The starting design is a 124-residue nanobody against the excreted virulence factor EspC from Kribbella. Every structure and every shift in binding described here comes from computation, not from measurement.

Target: MTEASQPTGDLDVEAVIQELTEIGKAGKYLDGGPGEARARELGGQLDTHGGVQGMRAALAQVASRLPDPGAARELEYAWDGIGSWLG

Starting design: EVQLLESGGGEVQPGGSLRLSCAASGFTFSRYPMSWYRQAPGKQREWVSTISGKGNTAYAESVKGRFTISRDNAKNTLYLQMSSLRAEDTAVYYCATPENPALDYEDPDALDYWGQGTLVTVKP

Predicted complex (target, then binder):
Amino acid sequence: MTEASQPTGDLDVEAVIQELTEIGKAGKYLDGGPGEARARELGGQLDTHGGVQGMRAALAQVASRLPDPGAARELEYAWDGIGSWLG
Amino acid sequence: EVQLLESGGGEVQPGGSLRLSCAASGFTFSRYPMSWYRQAPGKQREWVSTISGKGNTAYAESVKGRFTISRDNAKNTLYLQMSSLRAEDTAVYYCATPENPALDYEDPDALDYWGQGTLVTVKP
Repeated sequence: MTEASQPTGDLDVEAVIQELTEIGKAGKYLDGGPGEARARELGGQLDTHGGVQGMRAALAQVASRLPDPGAARELEYAWDGIGSWLG
Repeated sequence: EVQLLESGGGEVQPGGSLRLSCAASGFTFSRYPMSWYRQAPGKQREWVSTISGKGNTAYAESVKGRFTISRDNAKNTLYLQMSSLRAEDTAVYYCATPENPALDYEDPDALDYWGQGTLVTVKP
């Protein structure tokens, strides 16, 4: 069976972290288009799953996998306004 | 080089108001969250408020309804409007900002750049 397109309460957090990492390696967190939109959507999934603490934990994992700390800062900024996140 | 410089501190009567400013330079101010902290004599630094680059805010419970954080990104300046001041608000007030990601903005160990501080004294 294929993965559900809208998992509720069973988010695959590692898959989210990996996809965010791929967007960041491509330099697309703040592209004003599909990369930014997807990064924000994934941040929303993390917030629904684990709130701001879940988002912080995921960000730390993504940051550890990116070659440039500036890319992680872009993700922080892209997530501004999701739940209680201040970027 | 990143520089943060607070101003606007002084002596004020209980119930009074004061507006602090923080002039920032050396980084893209509009892309970074900014925080106010304070440190009273004999106490650890205490988070007061944070504002994101886009203007979203959060406040410590002890100051909600009395303090308002704001920023002017065109002037690279952070503000703290303080009202209904009390003796327990007496402290040195600092502005601060992070350098690096994965940050808990309410944890002072996560903030990399700090101003020198401005003293606020609420008279007895």

Residues are numbered sequentially along each chain, not by an antibody scheme. The binder's CDR1 loop lies against the target helix carrying Arg73 and Tyr77. CDR2 meets target loop residues Asp80, Leu86 and Gly87, while CDR3 reaches across helical target residues Arg56, Leu59, Ala60, Ala72 and Glu76. This design is the first running best.

## Variant 1: N56T

Binder Asn56, in CDR2, hydrogen-bonds to target Asp80. Swapped into the running best, N56T leaves predicted binding about the same. Threonine keeps the bond and adds contact with target Leu86, apparently to little benefit. Asn56 stays.

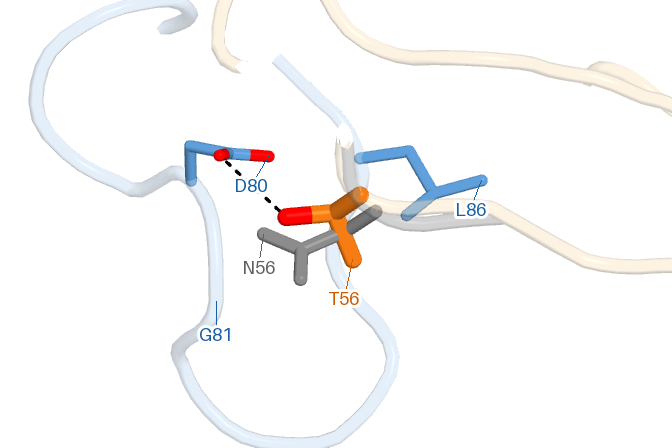
N56T near target Asp80, Gly81 and Leu86, with the old side chain gray, the new one orange and target residues blue. Throughout, dashed lines are the polar contacts of just the one model drawn; the text follows the consensus of the predictions, so the two can differ.

## Variant 2: R31N

Binder Arg31, in CDR1, rests on target Tyr77 and makes a backbone hydrogen bond to target Arg73. With R31N, the binder is predicted to underperform the running best. Asparagine makes no lasting contact, probably because it lacks arginine's reach, and binder Tyr105 loses its bond to target Glu76. Arg31 stays.

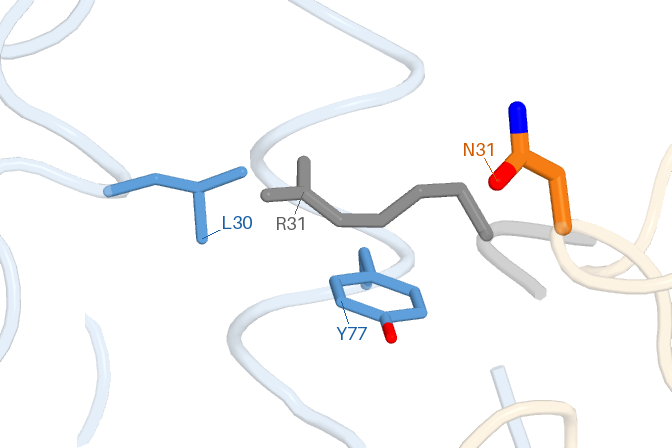
R31N with target Leu30 and Tyr77.

## Variant 3: L103G

Binder Leu103, in CDR3, only grazes target Arg56, Leu59 and Glu76. Modelled engagement of the target intensifies with L103G. Glycine merely brushes Arg56, while target Glu76 gains contact with binder Ala102 and loses its bond to binder Tyr105. Shedding an underused side chain may let the loop settle more comfortably. This variant becomes the running best.

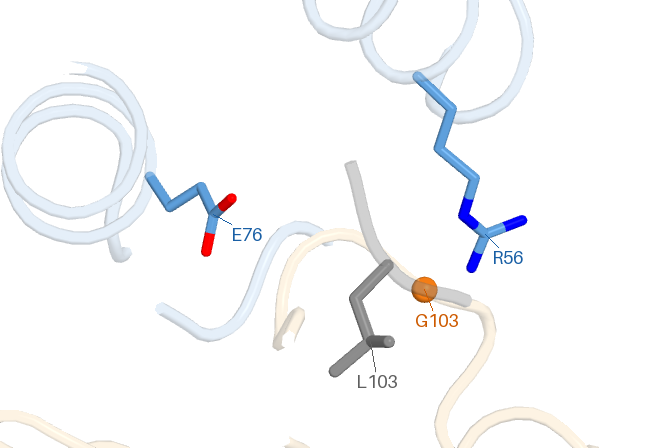
L103G with target Arg56 and Glu76.

## Variant 4: D104Y

Binder Asp104, in CDR3, lies against target Arg56 and forms a salt bridge with it. The binder with D104Y roughly matches the running best in prediction. Tyrosine gives up the bridge but still touches Arg56, so a ring against the arginine may compensate for the lost charge pair. Asp104 stays.

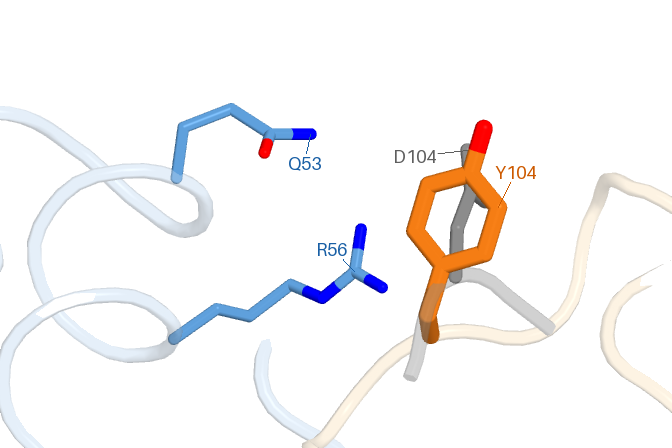
D104Y with target Gln53 and Arg56.

## Variant 5: N56H

Binder Asn56 still hydrogen-bonds to target Asp80. With N56H, the binder is expected to bind much as before. Histidine preserves the bond and leans on target Asp80 and Gly81. As with threonine, a polar partner for Asp80 seems sufficient, and the swap is not kept.

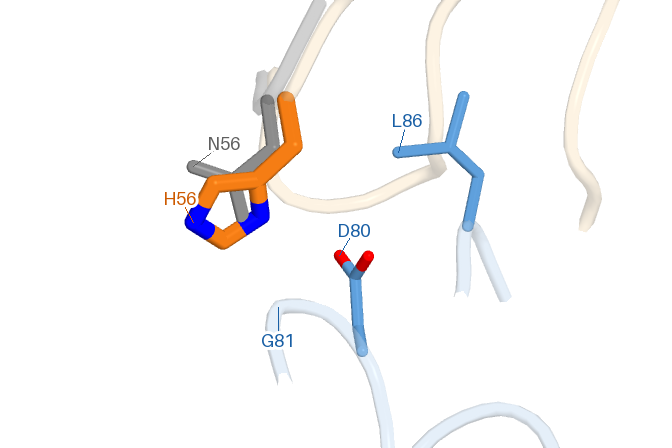
N56H with target Asp80, Gly81 and Leu86.

## Variant 6: S52H

Binder Ser52, in CDR2, hydrogen-bonds to target Asp80 and touches target Leu86. Swap in S52H and predicted binding ends up far weaker. Histidine contacts target Leu86 and Gly87, bonding to the Leu86 backbone instead of Asp80. Binder Pro33 and Thr50 lose their contacts with that stretch, suggesting that the ring crowds the site. Ser52 stays.

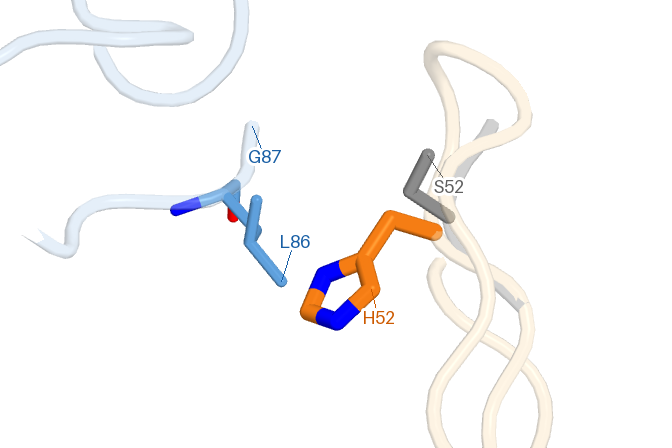
S52H with target Leu86 and Gly87, the old binder overlaid on the new pose.

## Variant 7: P98R

Binder Pro98, in CDR3, has no consistent contact with the target. Introducing P98R boosts computed binding. Arginine forms a salt bridge with target Glu76, a bond to the target Gly87 backbone and a backbone hydrogen bond to target Arg73. Contacts also shift in CDR1 and CDR2, where binder Gly53 and Lys54 gain backbone bonds to target Asp80. A long, positive side chain reaching an acidic spot plausibly helps. P98R joins L103G in the running best.

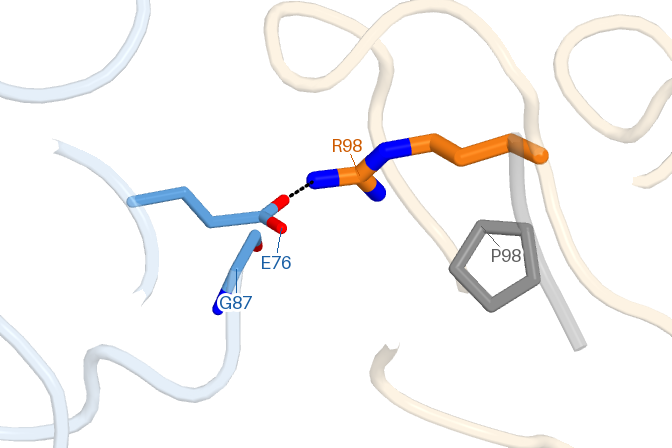
P98R with target Glu76 and Gly87.

## Variant 8: K54D

Binder Lys54, in CDR2, lies along target Tyr77 and Asp80, makes a backbone bond to Asp80 and sits near the similarly charged target Arg40. With K54D, the binder falls far short of the running best in prediction. It cannot be placed reliably on the target, so its contacts are unknown. Repulsion from Asp80 may outweigh any attraction to Arg40. Lys54 stays.

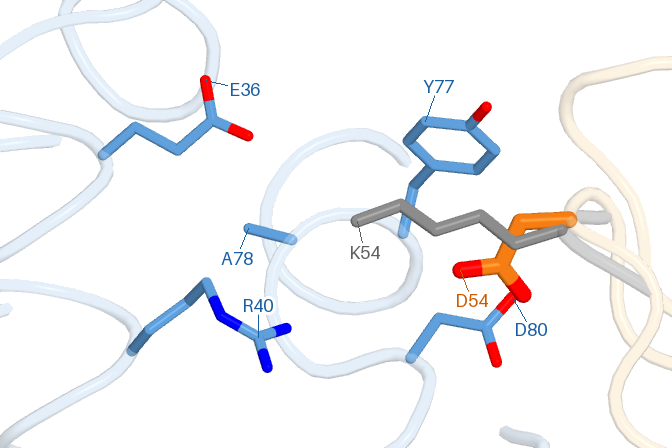
K54D overlaid on the earlier design's pose, with target Glu36, Arg40, Tyr77, Ala78 and Asp80.

## Variant 9: K54H

K54H replaces the same binder lysine beside target Tyr77 and Asp80. Predicted engagement persists essentially unchanged. Histidine touches both residues and hydrogen-bonds to Asp80, which may let it fill lysine's role. The running best is unchanged.

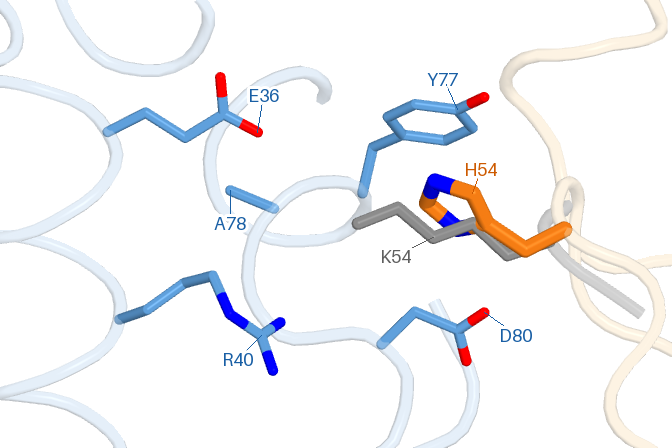
K54H with target Glu36, Arg40, Tyr77, Ala78 and Asp80.

## Variant 10: K54Y

K54Y puts a larger ring where binder Lys54 meets target Tyr77 and Asp80. This binder is computed to underperform the running best by a wide margin. Tyrosine touches both residues but makes no hydrogen bond to Asp80. The surrounding contacts shift just as they do with histidine, so the missing bond or the extra bulk is the likelier cause. The swap is dropped.

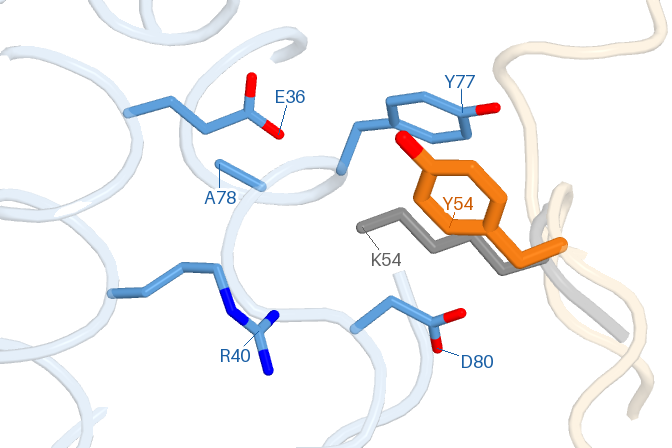
K54Y with target Glu36, Arg40, Tyr77, Ala78 and Asp80.

## Variant 11: A102Y

Binder Ala102, in CDR3, sits against target Ala60. With A102Y, the binder is expected to bind less avidly. Tyrosine spreads across target Leu59, Ala60 and Ala63, so the contacts alone do not explain the loss. This helix face may simply suit a small side chain. Ala102 stays.

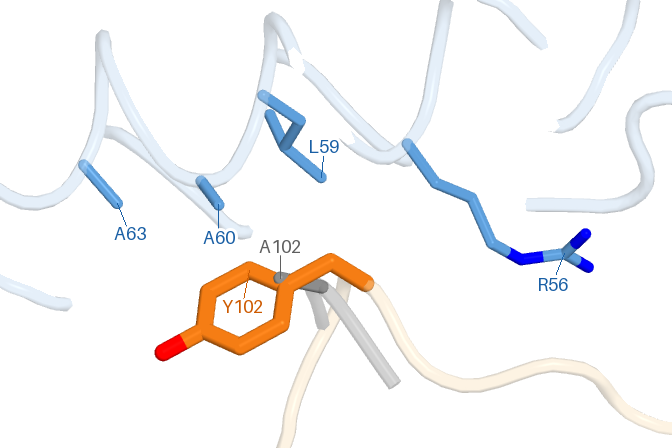
A102Y with target Arg56, Leu59, Ala60 and Ala63.

## Variant 12: Y32Q

Binder Tyr32, in CDR1, rests against target Arg73. Swap in Y32Q and the modelled binder ends up much like the running best. Glutamine keeps the contact and adds a hydrogen bond to Arg73, perhaps an even trade for the ring. Tyr32 stays.

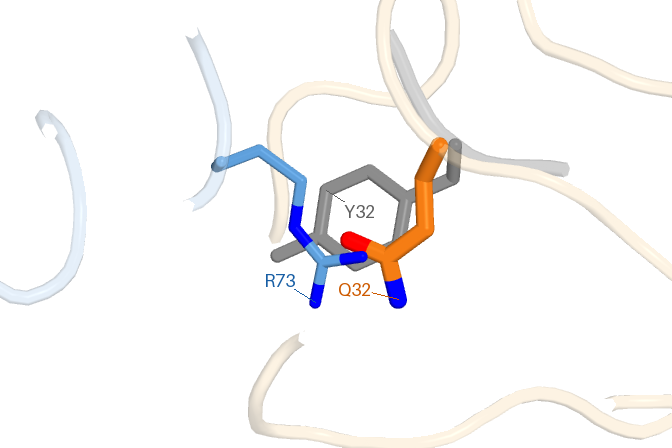
Y32Q with target Arg73.

## Variant 13: S52R

Binder Ser52 bonds to target Asp80 and touches target Leu86. Placed in the running best, S52R severely impairs predicted binding. Arginine forms a salt bridge with Asp80 and bonds to the backbone of target Trp85 and Leu86, but binder Asn56 loses its bond to Asp80. Despite the attractive new contacts, this result and S52H together suggest that the site needs a small residue. The swap is dropped.

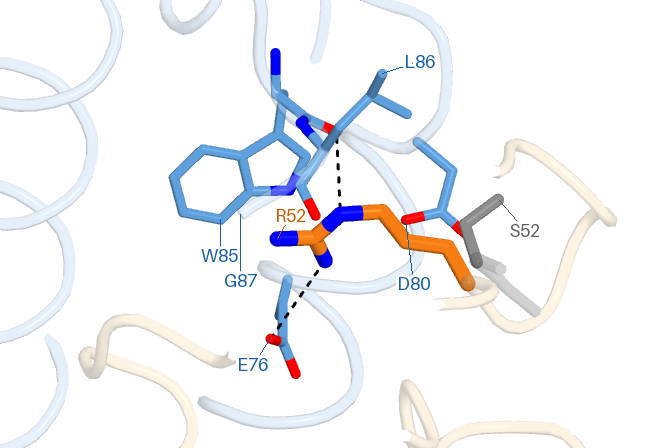
S52R with target Glu76, Asp80, Trp85, Leu86 and Gly87.

## Variant 14: G53K

Binder Gly53, in CDR2, makes a backbone hydrogen bond to target Asp80. Assessed computationally, G53K greatly underperforms the running best. Lysine contacts target Tyr77 and Gly87, with a backbone bond to Gly87. However, binder positions 53 and 54 lose their backbone bonds to Asp80, and binder Arg98 loses its bond to target Arg73. Accommodating the long chain probably displaces the loop. The swap is not kept.

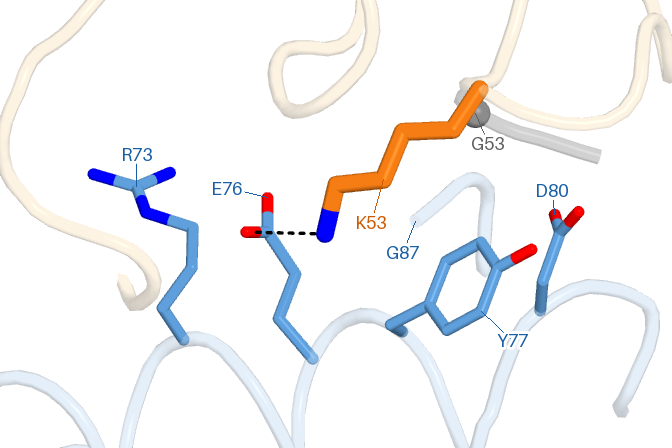
G53K with target Arg73, Glu76, Tyr77, Asp80 and Gly87.

## Variant 15: G53P

G53P replaces the same binder glycine, whose backbone bonds to target Asp80. Predicted engagement of the target strengthens. Proline cannot donate that bond, but it nestles against target Tyr77 while binder Lys54 keeps its own bond to Asp80. The compact ring may stiffen the loop in a useful shape. The gain comes even though binder Arg98 loses its salt bridge to target Glu76. G53P joins L103G and P98R in the running best.

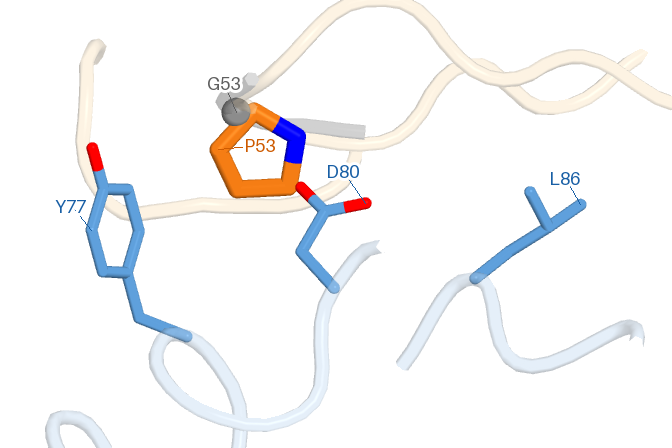
G53P with target Tyr77, Asp80 and Leu86.

## Variant 16: A58S

Binder Ala58, in CDR2, just skims target Leu86. The binder with A58S is predicted to trail the running best. Serine touches Leu86 just as lightly, and binder Arg98 regains its bridge to target Glu76. These contacts do not explain the decline, though a hydroxyl may be poorly suited beside leucine. Ala58 stays.

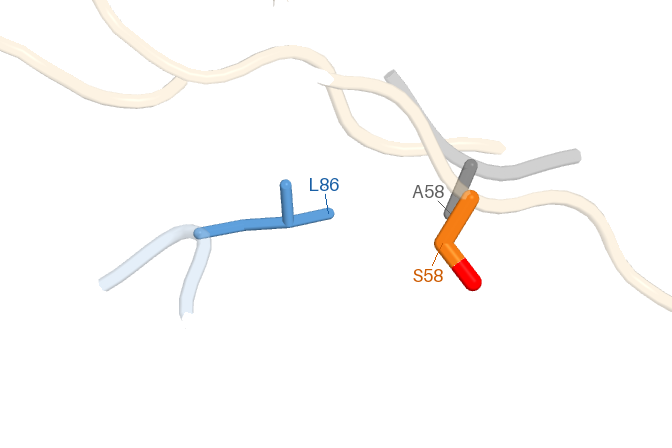
A58S with target Leu86.

## Variant 17: A58L

A58L enlarges binder Ala58 at its glancing contact with target Leu86. With this swap, the binder is expected to bind far less avidly. Leucine now presses on Leu86. Binder Arg98 regains links to target Glu76 and Gly87 but approaches the positive target Arg56, which loses its salt bridge to binder Asp104. The added bulk may shift how the whole binder sits. The swap is dropped.

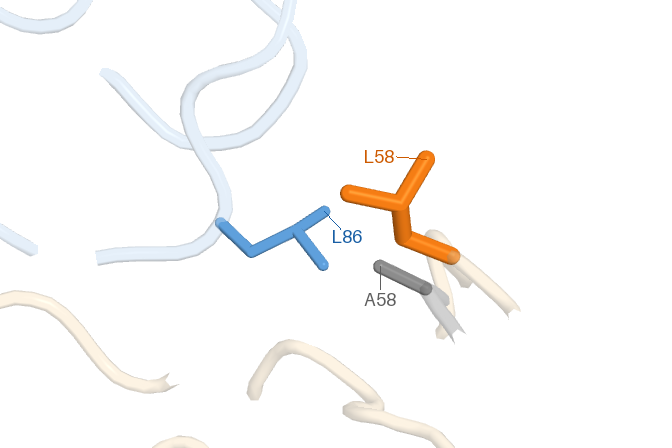
A58L with target Leu86.

## The final design and what the target favors

The best design overall carries G53P, P98R and L103G. It is predicted to bind far better than the start, with a confidently modelled interface.

Final design: EVQLLESGGGEVQPGGSLRLSCAASGFTFSRYPMSWYRQAPGKQREWVSTISPKGNTAYAESVKGRFTISRDNAKNTLYLQMSSLRAEDTAVYYCATRENPAGDYEDPDALDYWGQGTLVTVKP

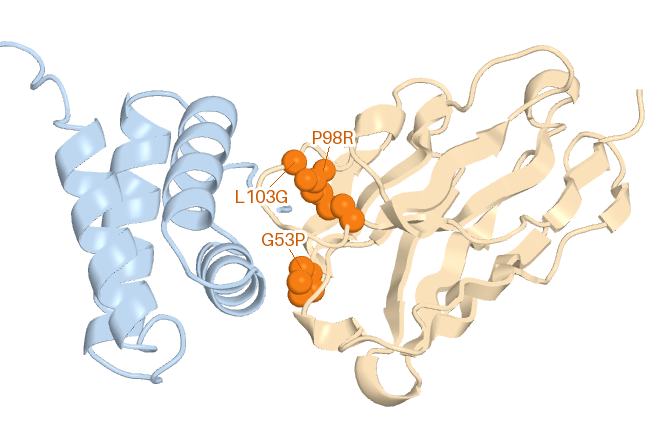
The final complex, with the target pale blue, the binder pale orange and side chains that differ from the start as orange spheres.

The predictions favor a compact CDR2 against target Tyr77, Asp80 and Leu86. On the binder, that means a small hydrogen-bonding serine at 52, proline at 53 and alanine at 58. Binder positions 54 and 56 tolerate the tested swaps that keep a bond to Asp80: histidine for lysine at 54, and threonine or histidine for asparagine at 56.

Along the target helix bearing Arg73, Glu76 and Tyr77, they favor long arginines at binder positions 31 and 98, with tyrosine or glutamine at 32. Binder Pro101 and Tyr105 also contact this helix, though no swap tests them. Near target Arg56 and Ala60, they favor small residues at binder positions 102 and 103, followed by aspartate or tyrosine at 104.

The changes to avoid in the binder are bulk at 52, 58 or 102, serine at 58, lysine at 53, aspartate or tyrosine at 54, and asparagine at 31. Extra contacts alone are a poor guide on this target, since several larger side chains touch more of it yet weaken predicted binding.